# Mutating a nanobody against a Chloroflexota glutaredoxin family protein

The target is a glutaredoxin family protein from a Chloroflexota bacterium.

Target sequence: MIRVRLMARPDCGLCDEALGALRRLSRRTSLDIERVDVTRDPDLLGRYLVRVPVLVVGGAELDAAGIDDAAIGRWLDEVAG

Starting nanobody, numbered sequentially rather than by an antibody scheme: QVQLVETGGGLVQAGGSLRLSCVASGGPFRGLIVGWFRQAPGKERDFVAGIDIGSGSTYYQDSVKGRFTISRDNAKNTVYLQMNSLKPEDTAVYYCKAKGRRRANPGIIPEVWGRGTLVTVSS

Predicted structure:
Amino acid sequence: MIRVRLMARPDCGLCDEALGALRRLSRRTSLDIERVDVTRDPDLLGRYLVRVPVLVVGGAELDAAGIDDAAIGRWLDEVAG
Amino acid sequence: QVQLVETGGGLVQAGGSLRLSCVASGGPFRGLIVGWFRQAPGKERDFVAGIDIGSGSTYYQDSVKGRFTISRDNAKNTVYLQMNSLKPEDTAVYYCKAKGRRRANPGIIPEVWGRGTLVTVSS
């Protein structure tokens, strides 16, 4: 089980794409996916607003805008391994 | 390759106003948040304000709400930061930040920073 947080905001097409990719990957890999709205927390807003979507597993981050399922999958293997 | 250039910084007395501009070149602001950040000497860069280029939604750090206004002119690929009621604590180098696009990697949208513009607010 890999716990993945998706740093996101409302009305973000790239964030929706990243979530879709995670959901497709979860059919083959055990993922616990949490979508986090960065606009609701002042600390997250400053850190992530311009960067979203960002995937976070433990201390590792991946800027996930416009990247495909395979790239996300490879990154998950690296950070979980 | 997108480039960002900030202008409008300078010296102003407390209570005064300045308008900063962030101009993008080398590509359009596409589906992006553009953010203003500032860095005082010896401090980390702090978020100031952001704007969604598409929707026009705006976001502000609490310390600047009511004093600063972020806005956009999409025809000019420009984002503005109107700074009113300036305080000495607002003294910093101001940077704009956005995601850019590399032609060789169309699925990758890296972050881009401007070079910064200095704002000095005197007592």
């Amino acid at each position: 089980m890999i716990r993945v947080r998706l740093m996101a905001r409302p009305d973000c097409g790239l964030c929706d794409e990243a979530l879709g990719a995670l959901r497709r990957l979860s059919r083959r890999t055990s993922l616990d996916i949490e979508r986090v709205d960065v606009t609701r927390d002042p600390d997250l807003l400053g850190r992530y607003l311009v960067r979203v979507p960002v995937l976070v597993v433990g201390g590792a981050e991946l800027d996930a805008a416009g990247i495909d399922d395979a790239a996300i999958g490879r990154w998950l293997d690296e950070v979980a391994g | 390759q997108v480039q960002l250039v900030e202008t409008g910084g300078g010296l102003v007395q407390a209570g005064g106003s300045l308008r900063l501009s962030c101009v993008a070149s080398g590509g359009p602001f596409r589906g992006l948040i553009v953010g203003w950040f500032r860095q005082a000497p010896g401090k980390e860069r702090d978020f100031v304000a952001g704007i969604d280029i598409g929707s026009g939604s705006t976001y502000y750090q609490d310390s600047v709400k009511g004093r600063f206004t972020i806005s956009r002119d999409n025809a000019k690929n420009t984002v503005y930061l109107q700074m009113n009621s300036l305080k000495p604590e607002d003294t910093a180098v101001y940077y704009c930040k956005a995601k850019g696009r590399r032609r060789a990697n169309p699925g990758i949208i890296p972050e881009v920073w401007g070079r910064g513009t200095l704002v000095t607010v005197s007592s």

All structures and binding effects described here are computed, and none has been measured.

## CDR3 near target Val50 and Ala65

Once p.Ala98Tyr is made, the binder is predicted to grip the target about as tightly as its parent, the starting design. Ala98 in CDR3 only grazes target Val50, and the much larger tyrosine finds no lasting partner. Binder Leu32 and Arg101 both settle against target Leu14, with no evident benefit. The mutation is not kept.

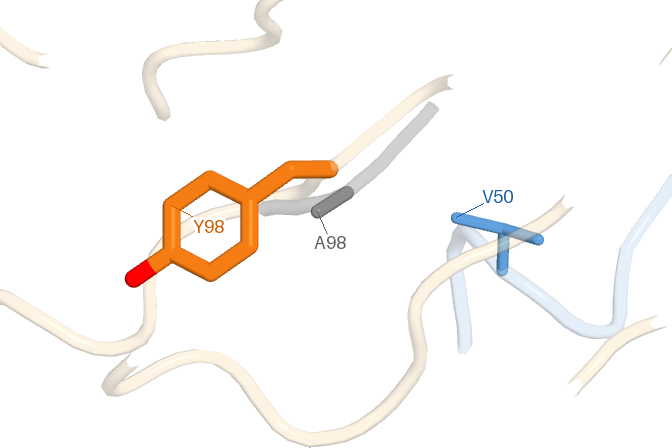
The p.Ala98Tyr site beside target Val50, with the old side chain in gray, the new one in orange and the target in blue. These views use one predicted model apiece and draw its polar contacts as dashes; the description keeps to bonds found in a majority of the models.

In the modelled complex, p.Ile109Val is an affinity-neutral change. Ile109 in CDR3 rests against target Leu14 and Ala65, whereas valine, one carbon smaller, just reaches Ala65. The full isoleucine contact therefore seems dispensable, but trimming it gains nothing and the parent stays.

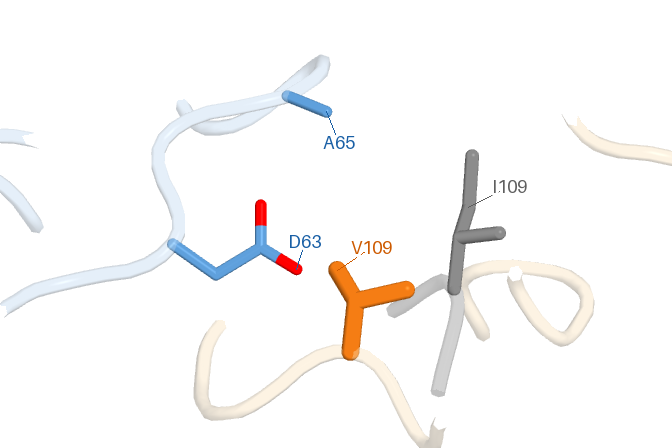
The p.Ile109Val site with target Asp63 and Ala65, the parent laid onto the mutant's pose.

## Glycines in the three CDRs

The mutation p.Gly35Asn is evaluated for its effect on binding, and the prediction is strongly unfavorable. Gly35 in CDR1 lies just within reach of target Val50, and with asparagine there the binder has no reliable pose. A likely reason is that glycine, lacking a side chain, leaves room for the target to approach.

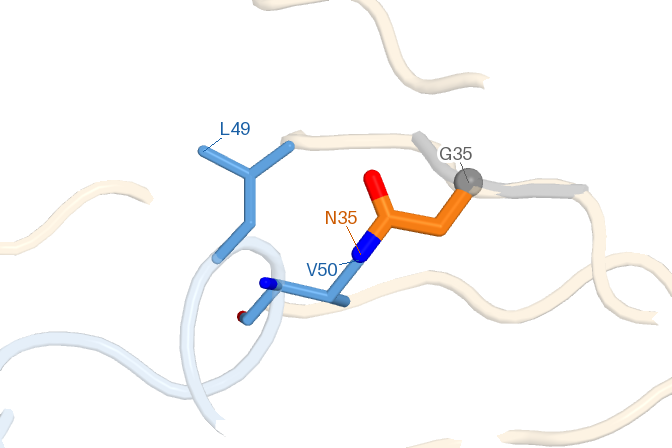
The p.Gly35Asn mutant laid onto the parent's pose, with target Leu49 and Val50.

The p.Gly35Ser mutant is predicted to be a far weaker binder than the parent. The light contact with target Val50 again gives way to an uncertain placement. That even serine fails suggests there is very little space here, or little tolerance for a polar group beside the valine. Gly35 stays.

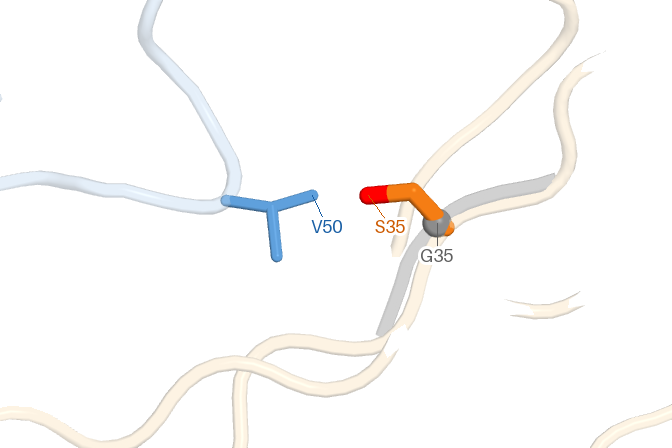
The p.Gly35Ser mutant laid onto the parent's pose, with target Val50.

Next is p.Gly107Ile, which is computed to bind about as strongly as the parent. Gly107 in CDR3 skims target Ala65, Gly66 and Ile67, while the isoleucine holds no steady contact. Elsewhere, binder Lys99 gains a salt bridge to target Asp63, and binder Arg101 meets target Leu14 and pairs with Glu17. These additions bring no net gain, so the mutation is dropped.

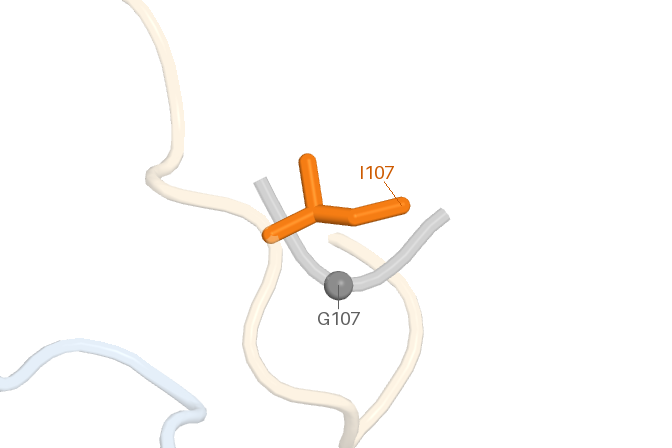
The p.Gly107Ile site, the parent laid onto the mutant's pose, with no target residue near enough to draw.

With p.Gly50His in place, the binder is expected to hold the target far more loosely than the parent does. Binder Gly50 in CDR2 brushes target Leu49, and the histidine mutant cannot be placed with confidence. The ring probably takes up space that the target's leucine needs, and the glycine is retained.

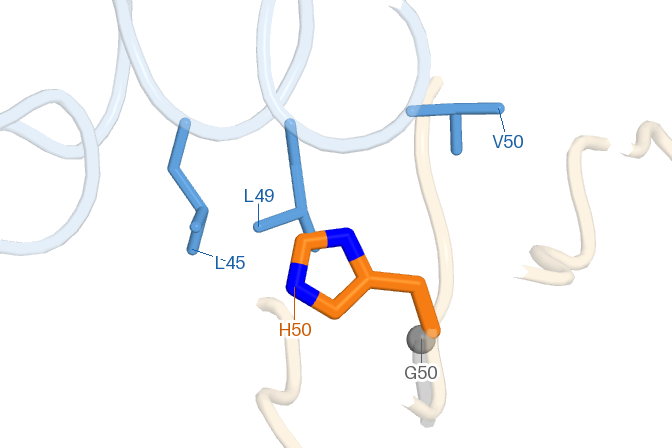
The p.Gly50His mutant laid onto the parent's pose, with target Leu45, Leu49 and Val50.

## CDR3 at the backbone of target Arg51

For the binder in complex with the target, p.Lys99Val is predicted to reduce affinity sharply. Lys99 in CDR3 lies against target Arg51 and Ala65 and hydrogen bonds to the Arg51 backbone. The mutant yields no trustworthy pose. Valine has neither lysine's reach nor a side-chain hydrogen bond donor, which plausibly explains the loss. Lys99 stays.

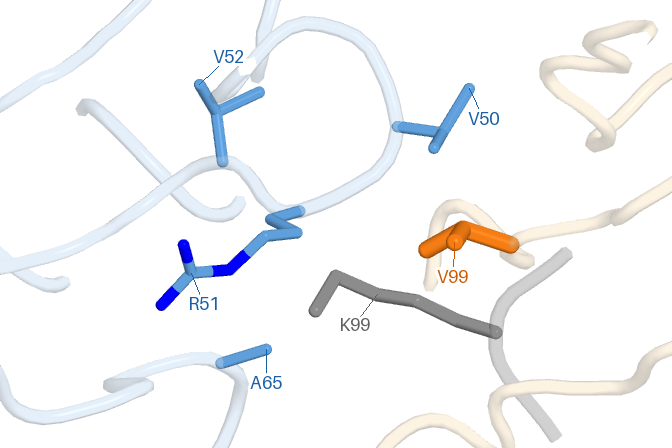
The p.Lys99Val site with target Val50, Arg51, Val52 and Ala65.

## CDR2 against target Thr39, Leu45 and Leu49

The computed verdict on binding for p.Tyr59Ile is strongly unfavorable. Tyr59 in CDR2 covers target Thr39, Leu45 and Leu49, a largely nonpolar patch, and with isoleucine no dependable complex emerges. Hydrophobicity alone appears insufficient, perhaps because a short, branched side chain cannot span what the flat ring does.

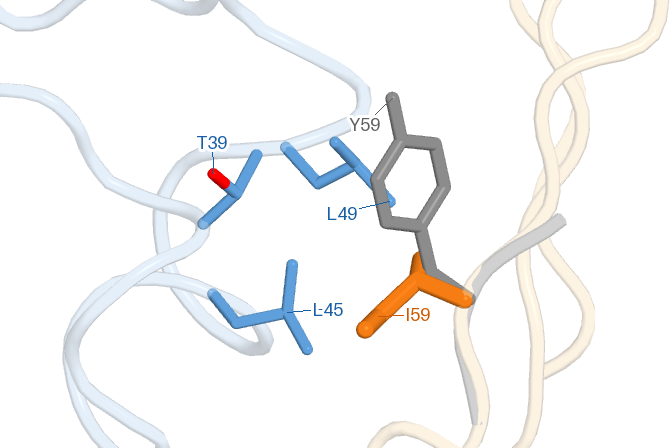
The p.Tyr59Ile mutant laid onto the parent's pose, with target Thr39, Leu45 and Leu49.

The p.Tyr59Asp mutant is modelled as a much weaker binder than the parent. Its position on the target is unresolved, so there are no new contacts to read. In the parent's pose, aspartate would remove the ring and bring a charge near two target leucines, where shedding water is likely to be costly.

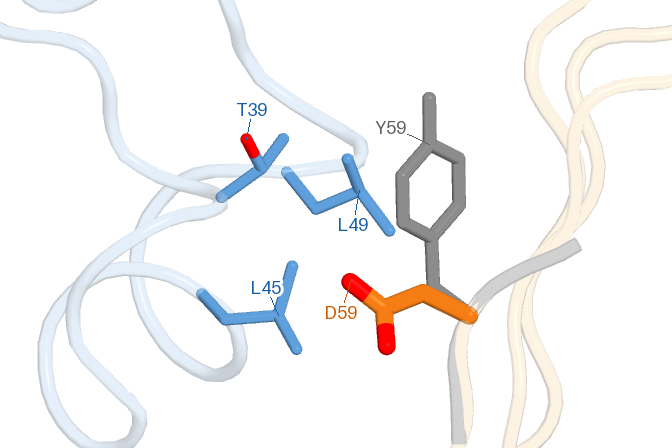
The p.Tyr59Asp mutant laid onto the parent's pose, with target Thr39, Leu45 and Leu49.

On evaluation, p.Tyr59Gln is predicted to bind far more weakly than the parent. The tyrosine's packing again gives way to an unsettled pose. Glutamine is uncharged and longer than aspartate, so charge alone is unlikely to explain the losses at this position.

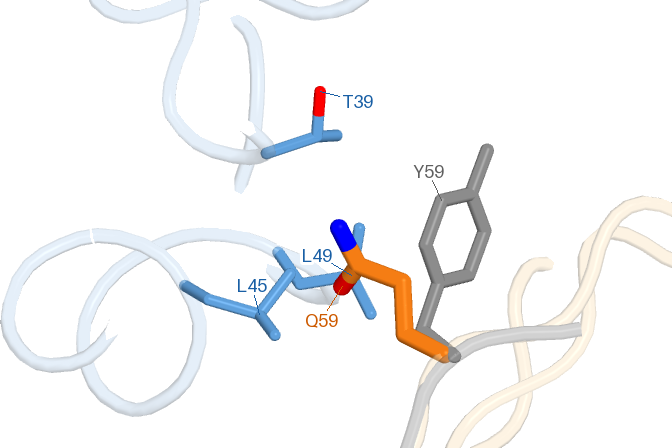
The p.Tyr59Gln mutant laid onto the parent's pose, with target Thr39, Leu45 and Leu49.

Once p.Tyr59Lys is made, the predicted grip is far looser than the parent's. Lysine offers the patch a long, flexible chain with a charged tip, and it too gives no convincing pose. All four replacements lack the aromatic ring, so its broad, rigid surface is probably what matters. Tyr59 is retained.

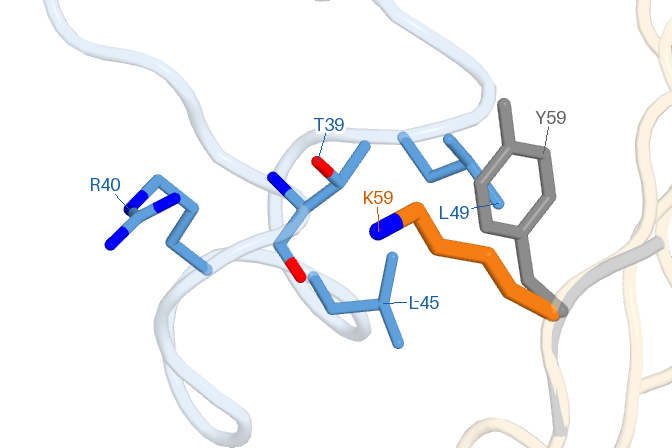
The p.Tyr59Lys mutant laid onto the parent's pose, with target Thr39, Arg40, Leu45 and Leu49.

## CDR1 and CDR3 around target Val50 and Ala65

Within the complex, p.Lys97Glu is computed to leave affinity about where it is. Lys97 in CDR3 leans on target Val50, and glutamate does the same. Since reversing the charge makes little difference, the contact probably depends on the methylene groups that both side chains carry. The parent is unchanged.

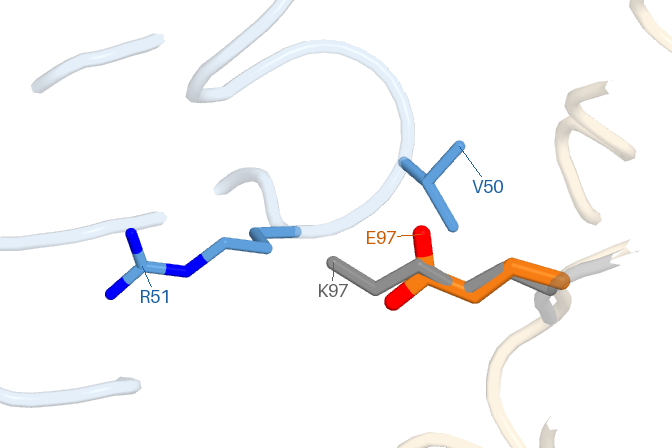
The p.Lys97Glu site with target Val50 and Arg51.

When p.Ile33Gln is assessed for binding, the prediction is heavily unfavorable. Ile33 in CDR1 nestles among target Arg9, Leu49 and Val50, while the mutant has no well-defined placement. A polar amide is presumably a poor substitute for branched hydrocarbon beside the leucine and valine. Ile33 stays.

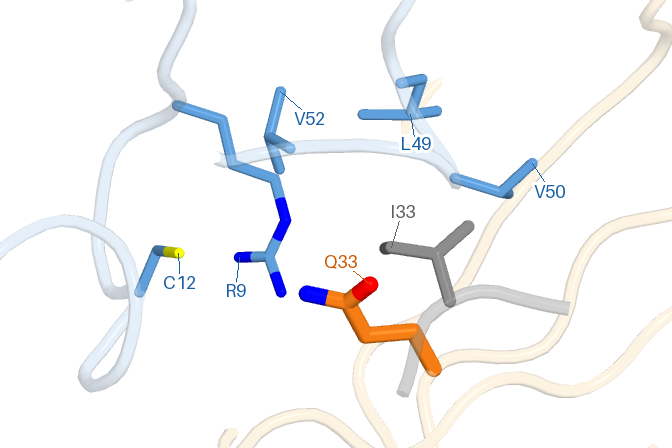
The p.Ile33Gln site with target Arg9, Cys12, Leu49, Val50 and Val52.

The p.Ile109Pro mutant is expected to be a weaker binder than the parent. Proline gives up the packing against target Leu14 and Ala65 and only grazes Asp63. The binder shifts, and its Ile33 loses target Arg9 and Leu49. New contacts from binder Tyr59 to target Arg9, and from binder Lys99 to target Val50 and Asp63, do not compensate. Because valine is tolerated here, proline's constrained backbone is a likelier cause than its size. The mutation is discarded.

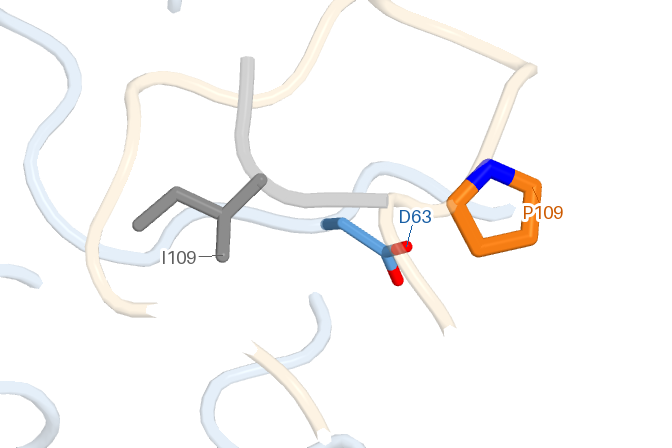
The p.Ile109Pro site with target Asp63, the parent laid onto the mutant's pose.

Next is p.Lys97Tyr, which is predicted to bind more weakly than the parent. Tyrosine keeps the contact with target Val50, but the binder moves, perhaps to accommodate a ring where lysine and glutamate both fit. Binder Glu111 no longer sits close to the like-charged target Asp63, yet any relief is evidently too small. Lys97 remains.

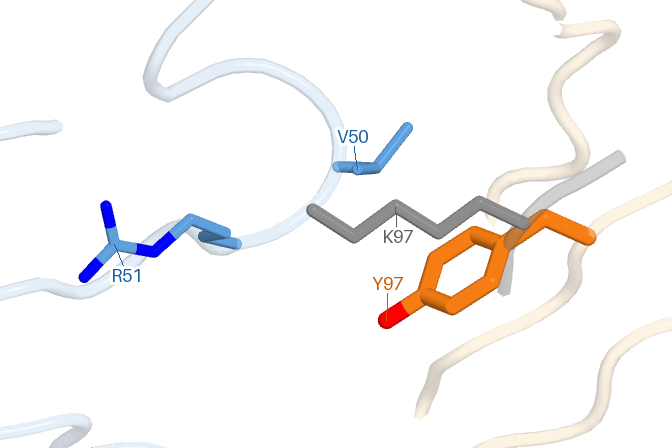
The p.Lys97Tyr site with target Val50 and Arg51.

## The interface rim and target Arg51 and Asp63

Once p.Gly107Asp is made, the binder is predicted to grip the target far more tightly than the parent does. The glycine's faint contacts with target Ala65, Gly66 and Ile67 go, and aspartate has no steady partner on the target. The gains lie elsewhere in CDR3: Lys99 lies against target Val50 and forms a salt bridge with Asp63, while binder Arg101 rests on target Leu14.

Aspartate may favor a loop shape that presents these residues well. However, p.Gly107Ile produces similar contacts without a benefit, so contacts alone do not explain the size of the gain. This mutant becomes the parent.

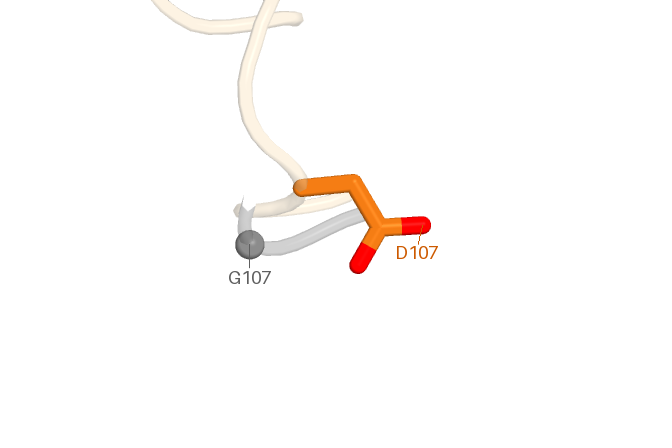
The p.Gly107Asp site, the previous binder laid onto the mutant's pose, with no target residue near enough to draw.

In the modelled complex of this new parent, p.Glu111Leu is an affinity-reducing change. Glu111 in CDR3 lies against target Arg51, though without a salt bridge in this parent, and close to target Asp63. Leucine touches target Val50 and Arg51 and removes the like-charge pairing. However, binder Lys99 loses target Val50 and Asp63, and binder Arg101 loses target Leu14. The glutamate may help organize the loop, and it is kept.

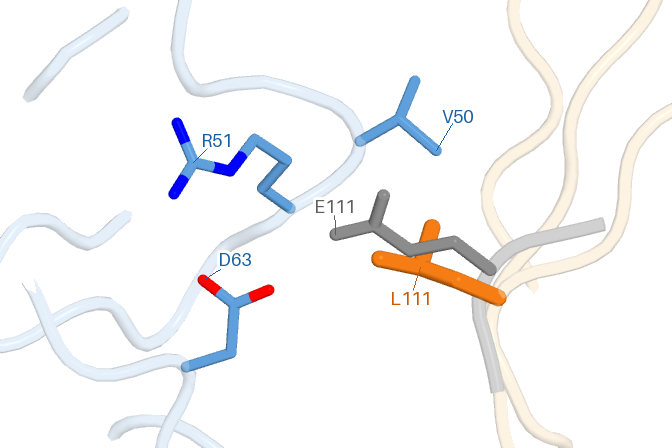
The p.Glu111Leu site with target Val50, Arg51 and Asp63.

The mutation p.Thr58Ala is evaluated for its effect on binding, and the prediction is favorable. Neither threonine nor alanine at this CDR2 position makes lasting contact with the target, but binder Glu111 regains the salt bridge to target Arg51 seen in the starting design. The effect appears indirect, and the contacts do not show how it reaches CDR3. Ala58 joins Asp107 in the parent.

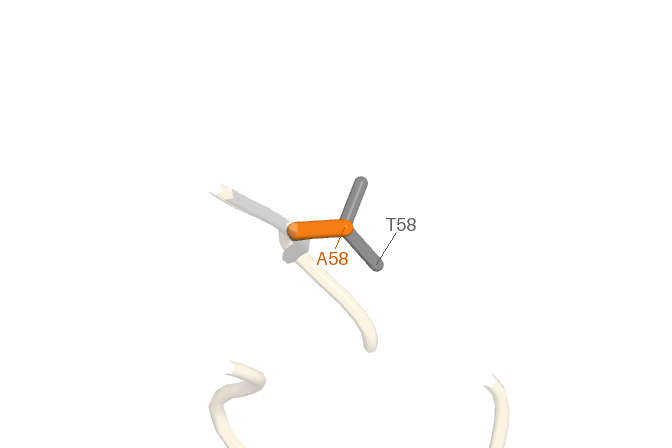
The p.Thr58Ala site, with no target residue near enough to draw.

The p.Glu111Trp mutant is computed to be a far weaker binder than this parent. Tryptophan hydrogen bonds to target Asp63 but forfeits both the packing and the salt bridge with Arg51. As with leucine, binder Lys99 loses target Val50 and Asp63, and binder Arg101 leaves target Leu14. One hydrogen bond seems a poor exchange for that network, and Glu111 stays.

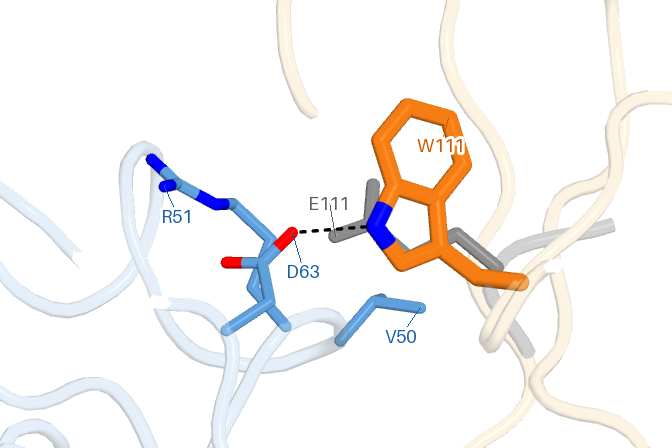
The p.Glu111Trp site with target Val50, Arg51 and Asp63.

## The whole interface

The best design carries p.Thr58Ala/p.Gly107Asp. It is predicted to bind far better than the starting nanobody, and its interface is modelled with confidence.

Final sequence: QVQLVETGGGLVQAGGSLRLSCVASGGPFRGLIVGWFRQAPGKERDFVAGIDIGSGSAYYQDSVKGRFTISRDNAKNTVYLQMNSLKPEDTAVYYCKAKGRRRANPDIIPEVWGRGTLVTVSS

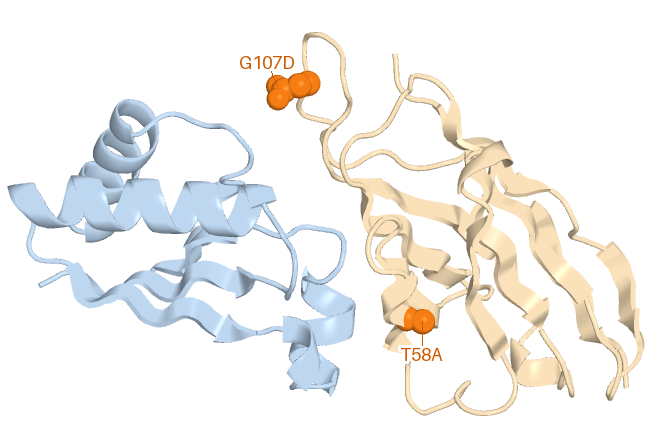
The final complex, with the target in pale blue, the binder in pale orange and the side chains of p.Thr58Ala/p.Gly107Asp as orange spheres.

The predictions favor a close, nonpolar fit around target Leu45, Leu49 and Val50, supplied by binder Ile33, Tyr59 and the untested framework residues Phe37 and Phe47. Position 59 appears to need its aromatic ring, and position 33 a hydrophobic side chain. Binder positions 35 and 50 do best as glycine, while position 97 accepts a flexible chain of either charge more readily than tyrosine.

Around this core, the favored design pairs charges: binder Asp52 with target Arg9, Lys99 with target Asp63, Arg101 with target Glu17, and Glu111 with target Arg51. Of these binder residues only Lys99, which also hydrogen bonds to the target backbone, and Glu111 are tested, and both are worth keeping. Binder Ile108 adds packing against target Gly66.

The predicted gains come from Asp107 and Ala58, neither of which steadily touches the target. The predictions thus favor preserving the core and tuning positions beside it, while avoiding side chains at binder positions 35 and 50, proline at 109, and hydrophobic replacements for Lys99 or Glu111.